# Fitting a minibinder to a methyltransferase

This site on a methyltransferase poses a mixed chemical problem. Its strands expose hydrophobic side chains, with histidines, serines and charged groups close by. A binder has to cover the greasy surface while giving the polar groups either a partner or access to water.

Target sequence: MIHFEHIRCPLHRYTFTVGPIRRWVEKECEGKVLNLFCGPTRLALNEIRNDLNPDMPADHHLDALEFLRTWNGERFNTILLDPPYAYRKSMTMYQGMICSPFRQLKDAIPACLYPGGLVITFGYHSVVMGRNRQFEPEKIALFSHGGAIHDTIATVERYVPTQLSLPLT

Starting binder, 80 residues: NEEDEDEDEDEEDEMVDKLIKELEKRISDGPGLKAAKRARRRVLRVKRAFPELDEEDIREIIKSIGKDEGLSDSQLAFLN

Folding the sequences together gives this model.
Amino acid sequence: MIHFEHIRCPLHRYTFTVGPIRRWVEKECEGKVLNLFCGPTRLALNEIRNDLNPDMPADHHLDALEFLRTWNGERFNTILLDPPYAYRKSMTMYQGMICSPFRQLKDAIPACLYPGGLVITFGYHSVVMGRNRQFEPEKIALFSHGGAIHDTIATVERYVPTQLSLPLT
Amino acid sequence: NEEDEDEDEDEEDEMVDKLIKELEKRISDGPGLKAAKRARRRVLRVKRAFPELDEEDIREIIKSIGKDEGLSDSQLAFLN
Repeated sequence: MIHFEHIRCPLHRYTFTVGPIRRWVEKECEGKVLNLFCGPTRLALNEIRNDLNPDMPADHHLDALEFLRTWNGERFNTILLDPPYAYRKSMTMYQGMICSPFRQLKDAIPACLYPGGLVITFGYHSVVMGRNRQFEPEKIALFSHGGAIHDTIATVERYVPTQLSLPLT
Repeated sequence: NEEDEDEDEDEEDEMVDKLIKELEKRISDGPGLKAAKRARRRVLRVKRAFPELDEEDIREIIKSIGKDEGLSDSQLAFLN
């Protein structure tokens, strides 16, 4: 059974500037954390921070997909996905077809995550990694900001690979 | 960017709608019916985020959202 929470909080341009959301994600993260779209707010945890915007206080300033594809360090225990709205809506042209960089990003995450690690995603559409990527849902938080249209949904999923894709040890 | 947002009110889900219709039968006032409509929208957004949620999960989520919207324990008891 998935654990569900409903939390009222203010709306803000930057997700982790909102105190209730920040405290929630700091509680839910495990171990070493990758924050791919970190924004201005540092979390009180062991966090490697990426943000394409060079004005953000981040350790790296790469495109998120490029970060994942070039990372050669230790895998993470938790990966946070809080892309800006424009990134979620963006499309790229490849071989005459339009495709979602967000889908490509989700496909690249398992290679950077320890088995048993977490992905925590924020948004309201396509916010999950899914069982097709060998993730199991554990928790959903609904952050309501007043007037239901722009609620923030946070999802906690556990990476549970079978023998088919990763060593179990 | 508002033209890119889904309109949750047009979304349908047989399982969610069955449970919300049952909830509405237990509500006799206008504010309660509006709360049920808001609960429906929120549940649909949650289920859209996690399409794999089963009925047991959806029952628990509707109960939680309904309590936060001000529905009584007696109105929500059928979800237990």

All structures here are predicted, and every binding verdict is computed from them rather than measured.

At the start, binder helices 2 and 3 lie against the target, and F50, in the loop between them, sits among target residues including I2, V128, P137 and I140. Each round mutates the current lead, the best design so far.

## Helices 2 and 3

Round 1 tries R48->Y, and predicted affinity shows no real departure from the current lead. On helix 2, arginine and tyrosine both rest against target H125, so the ring seems to offer nothing extra. R48 stays.

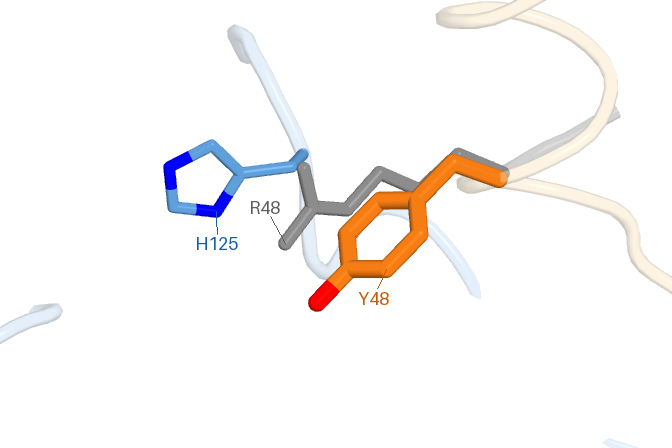
R48->Y beside target H125, with the old side chain gray, the new one orange and target residues blue. Each close-up shows one of several predicted models, with close polar atoms joined by dashes; the discussion ignores those that don't recur across predictions.

For R45->K in round 2, predicted binding is steady. This helix 2 position trades packing against target Y124 for contact with I153 and hydrogen bonds to the backbone of A148 and I149. The exchange appears even, and R45 stays.

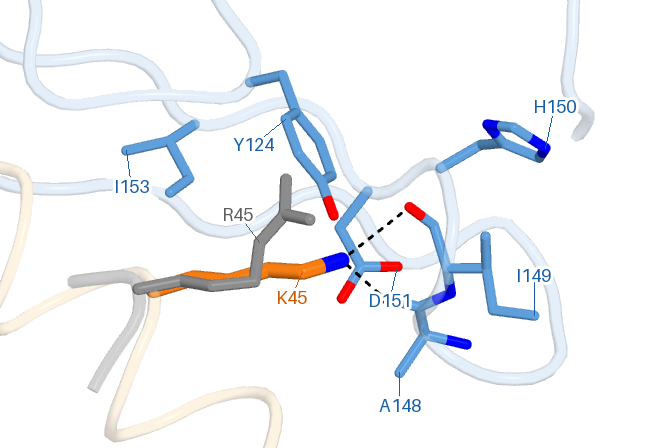
R45->K with target Y124, A148, I149 and I153.

In round 3, I65->L makes the modelled interaction neither stronger nor weaker. On helix 3, isoleucine touches target F4 and L142, while its isomer touches F4 and H6. Either shape apparently serves, and I65 remains.

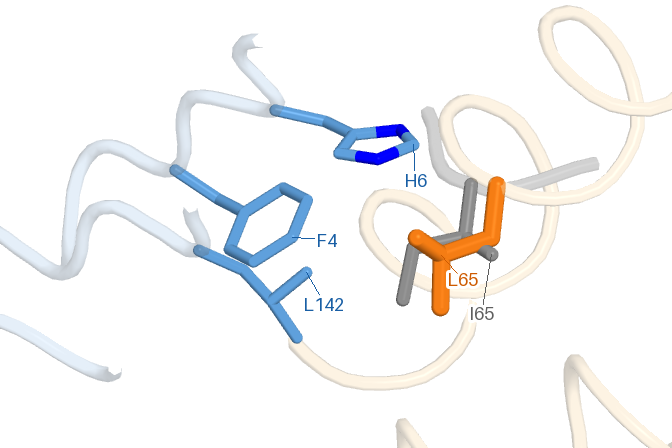
I65->L with target F4, H6 and L142.

## The binder's N-terminal loop

Round 4 brings E5->V, and the computed verdict is an equivalent binder. The glutamate has no lasting partner, and valine only grazes target A148. Elsewhere, binder E52 stops packing against target R131, at no evident cost. The mutation is dropped.

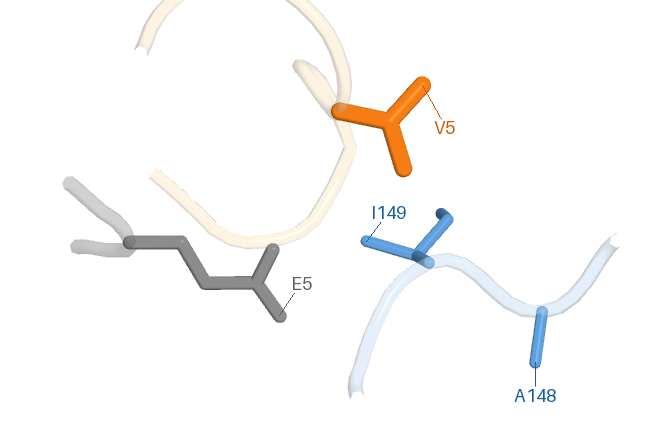
E5->V near target A148 and I149, with the old binder laid onto the new pose.

In round 5, the model says N1->R leaves the interface intact. Neither residue settles against the target. Binder R42 comes near the like charge of target R8 without a noticeable penalty, and the current lead is unchanged.

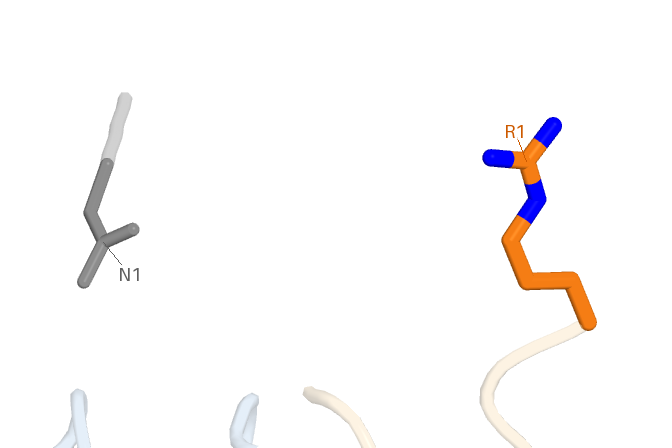
N1->R, with the old binder laid onto the new pose and no target residue near enough to draw.

## Around the target's strands

Looking at R45->E + F50->D in round 6, the predicted verdict is strongly unfavorable. Binder R45 lies against target Y124 and binder F50 fills the hydrophobic patch, but the variant cannot be placed reliably, so its contacts are unknown. Burying a carboxylate where a phenyl ring sits is a plausible cause, though the charge reversal at 45 may share the blame. Both are discarded.

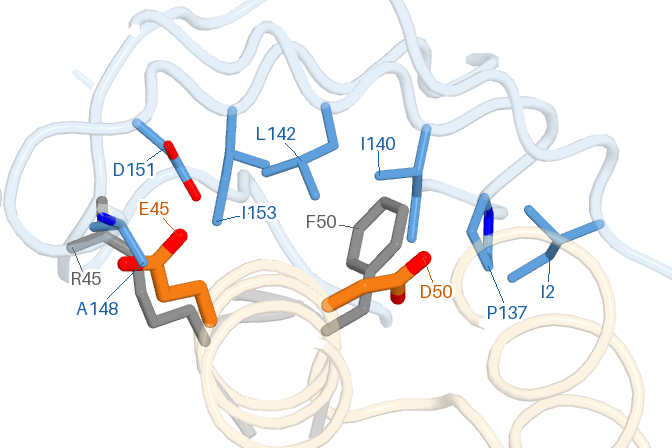
R45->E + F50->D laid onto the earlier design's pose, with target residues including I2, P137, I140 and D151.

Round 7 tries D68->E, and predicted affinity shows a large improvement. On helix 3, aspartate touches target H6 and hydrogen bonds to it. Glutamate keeps those contacts, adds a hydrogen bond to target S144, and lies against target R8 in a salt bridge. The charge is the same, so the gain probably comes from the reach of one extra methylene. Binder V46 loses target I140 and binder F50 loses target E157, yet this becomes the current lead.

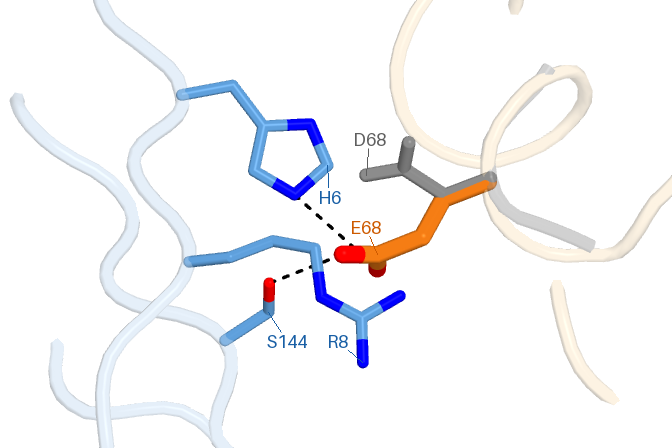
D68->E with target H6, R8 and S144, the old binder laid onto the new pose.

For F50->M in round 8, predicted binding is lower. Methionine keeps target I2, V128, P137 and T155 but misses I140. Although binder R42 and V46 gain packing, E68 loses its hydrogen bonds to target H6 and S144, so some of the cost may arise away from the mutation. F50 stays.

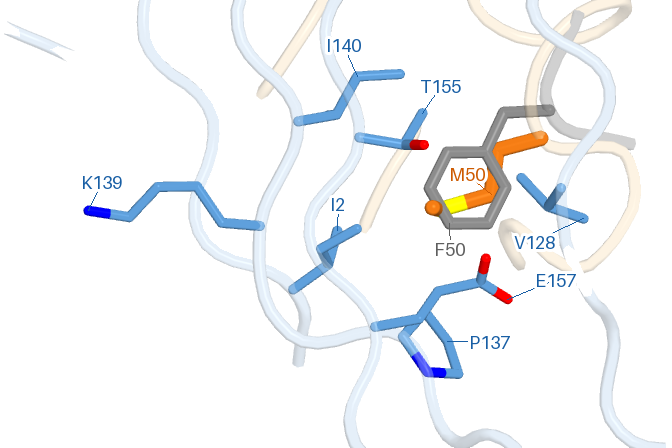
F50->M among target I2, V128, P137, I140 and T155.

In round 9, V46->L makes the modelled interaction much weaker. Valine on helix 2 rests against target I153; leucine also reaches F4, and the binder shifts. New contacts form, including a salt bridge from binder E69 to target R8, but binder F50 leaves target I2, binder I65 leaves target L142, and binder S64 loses its hydrogen bond to target H6. The larger side chain seems to act as a wedge, and V46 is retained.

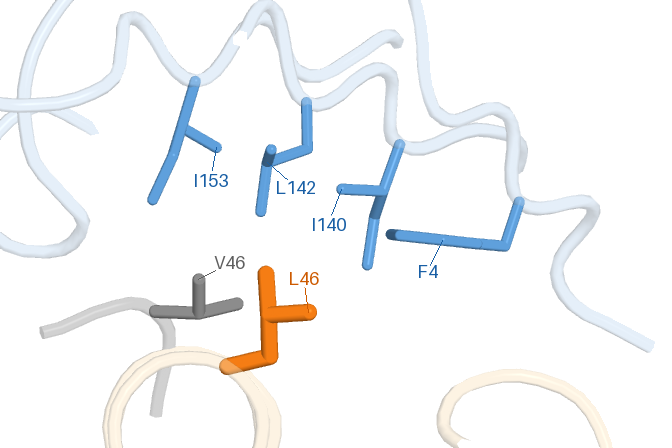
V46->L with target F4, I140, L142 and I153.

Round 10 brings D57->W, and the computed verdict is an impaired binder. Aspartate on helix 3 hydrogen bonds to the backbone of target I2, whereas tryptophan spreads over target I2, H3 and I140. Binder F50 and E56 lose target I2 and M1, respectively, suggesting that the indole crowds its neighbors. It is not kept.

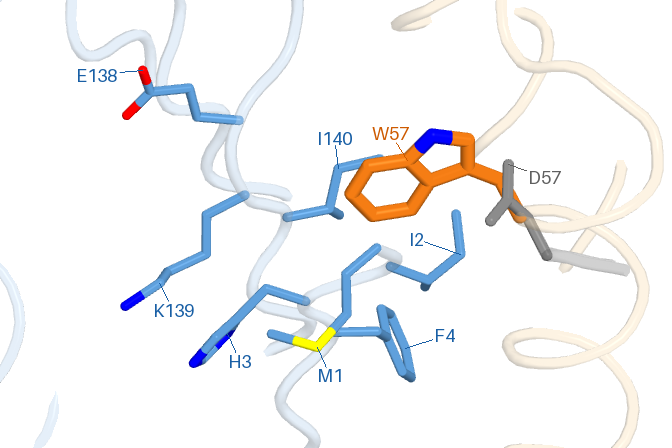
D57->W with target M1, I2, H3 and I140.

In round 11, the model says E3->S leaves the interface about as strong as before. Back in the binder's N-terminal loop, neither side chain holds on to the target, which fits the result. The current lead stands.

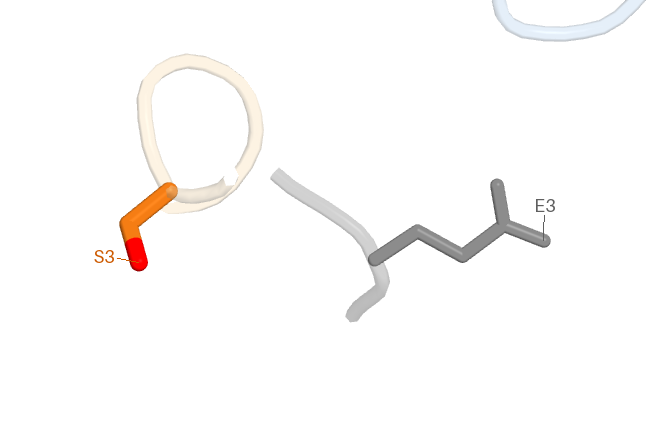
E3->S, with the old binder laid onto the new pose and no target residue within drawing range.

Looking at D57->V in round 12, the predicted verdict is favorable. Valine gives up the backbone hydrogen bond and only brushes target I2, F4 and I140, so the contacts alone do not explain the gain. Perhaps a small nonpolar group avoids both the cost of partly burying a charge and the bulk of tryptophan. V57 joins E68 in the current lead.

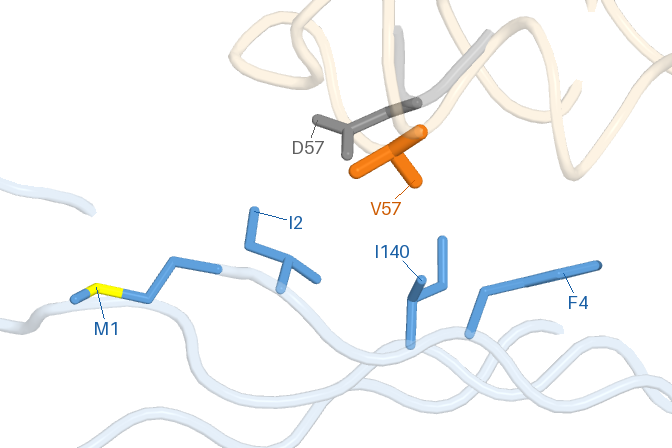
D57->V with target M1, I2, F4 and I140.

Round 13 tries E5->S + I61->V, and predicted affinity is essentially unchanged. Serine loses the glutamate's faint contact with target H150, while valine on helix 3 still meets target F4 as isoleucine does. The packing that matters seems to survive, but neither mutation is adopted.

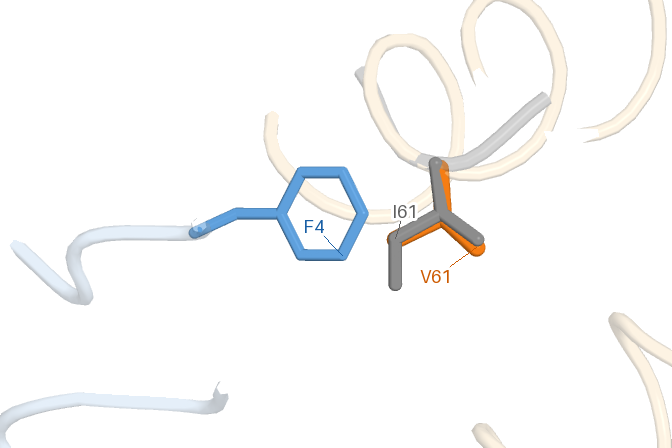
I61->V beside target F4.

## Helix 2 and the binder's loops

For R42->H in round 14, predicted binding is far lower. Arginine on helix 2 forms a salt bridge with target D151; histidine offers it a hydrogen bond and packing. Binder V46 and A49 gain contacts, while binder R45 and S64 stop packing against target H150 and F4, respectively. Shorter and mostly neutral, histidine probably cannot replace the charge pair. R42 stays.

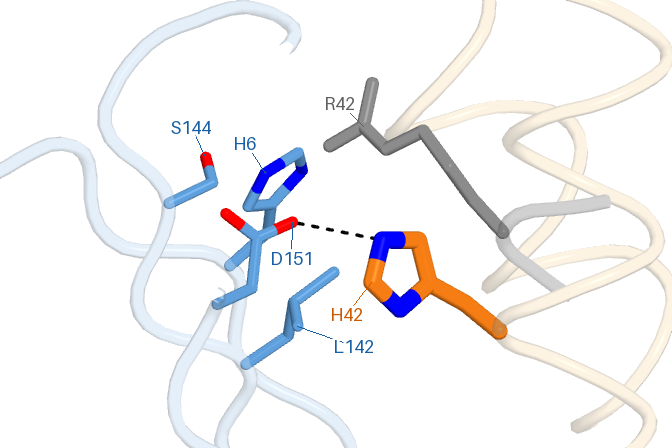
R42->H with target H6, L142, S144 and D151.

In round 15, E3->D + F50->M makes the modelled interaction stronger. Binder position 3 has no stable contact before or after. Methionine keeps the ring's contacts with target V128, P137, I140 and T155 and adds I2. Binder V46 regains target I140 and binder E52 meets target P137, although binder E68 nears the like charge of target D151.

Compare round 8, where methionine misses target I140 and predicted binding falls. The binder now also has V57 and D3, and either could account for the difference, so neither new mutation gets sole credit. Both enter the current lead.

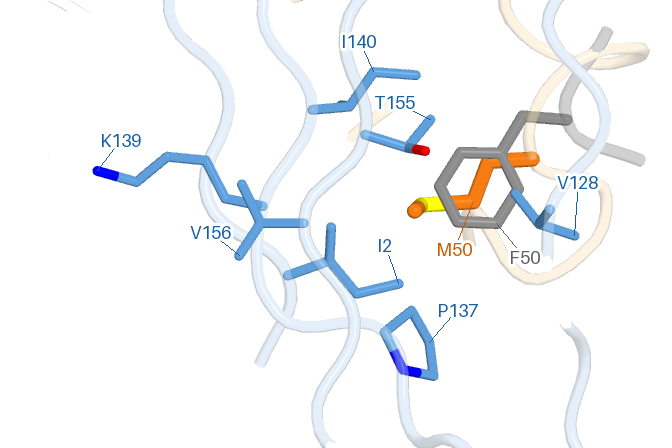
F50->M with target I2, V128, P137, I140 and T155.

Round 16 brings R45->Y, and the computed verdict is an equivalent binder. A hydrogen bond to target H150 gives way to packing against Y124, H125 and H150. Binder A49 gains a backbone hydrogen bond with target V128, and binder E52 a salt bridge with target R131. Added contacts need not bring a net gain, and R45 remains.

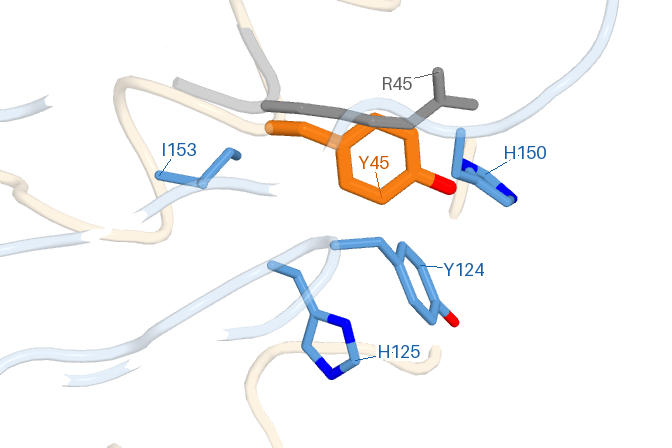
R45->Y with target Y124, H125, H150 and I153.

In round 17, the model says E2->H leaves the interface intact. Neither side chain engages the target from this N-terminal position, and the mutation is set aside.

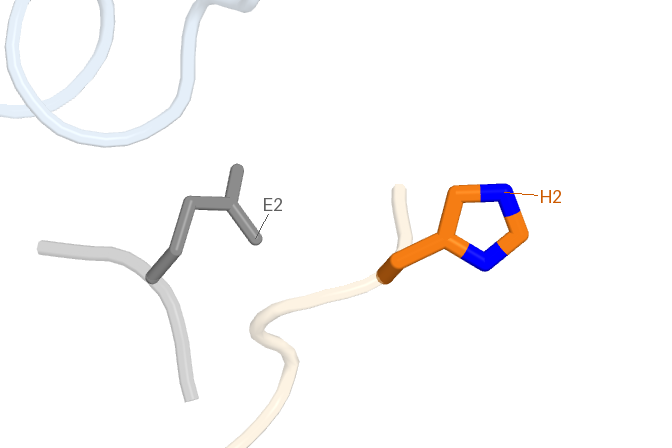
E2->H, with the old binder laid onto the new pose and no target residue close enough to show.

## What the site asks of a binder

The best design overall comes from round 15 and carries E3->D + F50->M + D57->V + D68->E. It is predicted to bind far better than the starting design, with a confidently modelled interface.

Final sequence: NEDDEDEDEDEEDEMVDKLIKELEKRISDGPGLKAAKRARRRVLRVKRAMPELDEEVIREIIKSIGKEEGLSDSQLAFLN

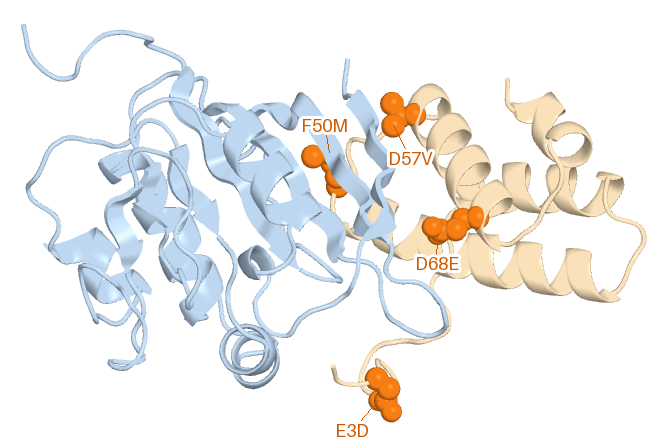
The final complex, with the target pale blue, the binder pale orange and side chains that differ from the start as orange spheres.

The predictions favor long, charged side chains at the polar end of the site: glutamate at binder position 68 to reach target H6, R8 and S144, and arginine at 42 to pair with target D151.

Across the hydrophobic surface, they favor a close fit. Binder position 50 suits a sizeable nonpolar residue, phenylalanine or methionine depending on the rest of the sequence, and valine suits 46 and 57. Binder L53 covers target I2 and I140, while binder I61 and I65 cover target F4 and L142 and tolerate the aliphatic swaps tried. The single mutations at binder 45, 48 and the N-terminus make little predicted difference.

The predictions argue against extra bulk at binder 46, tryptophan at 57, histidine at 42, and acids placed together at 45 and 50.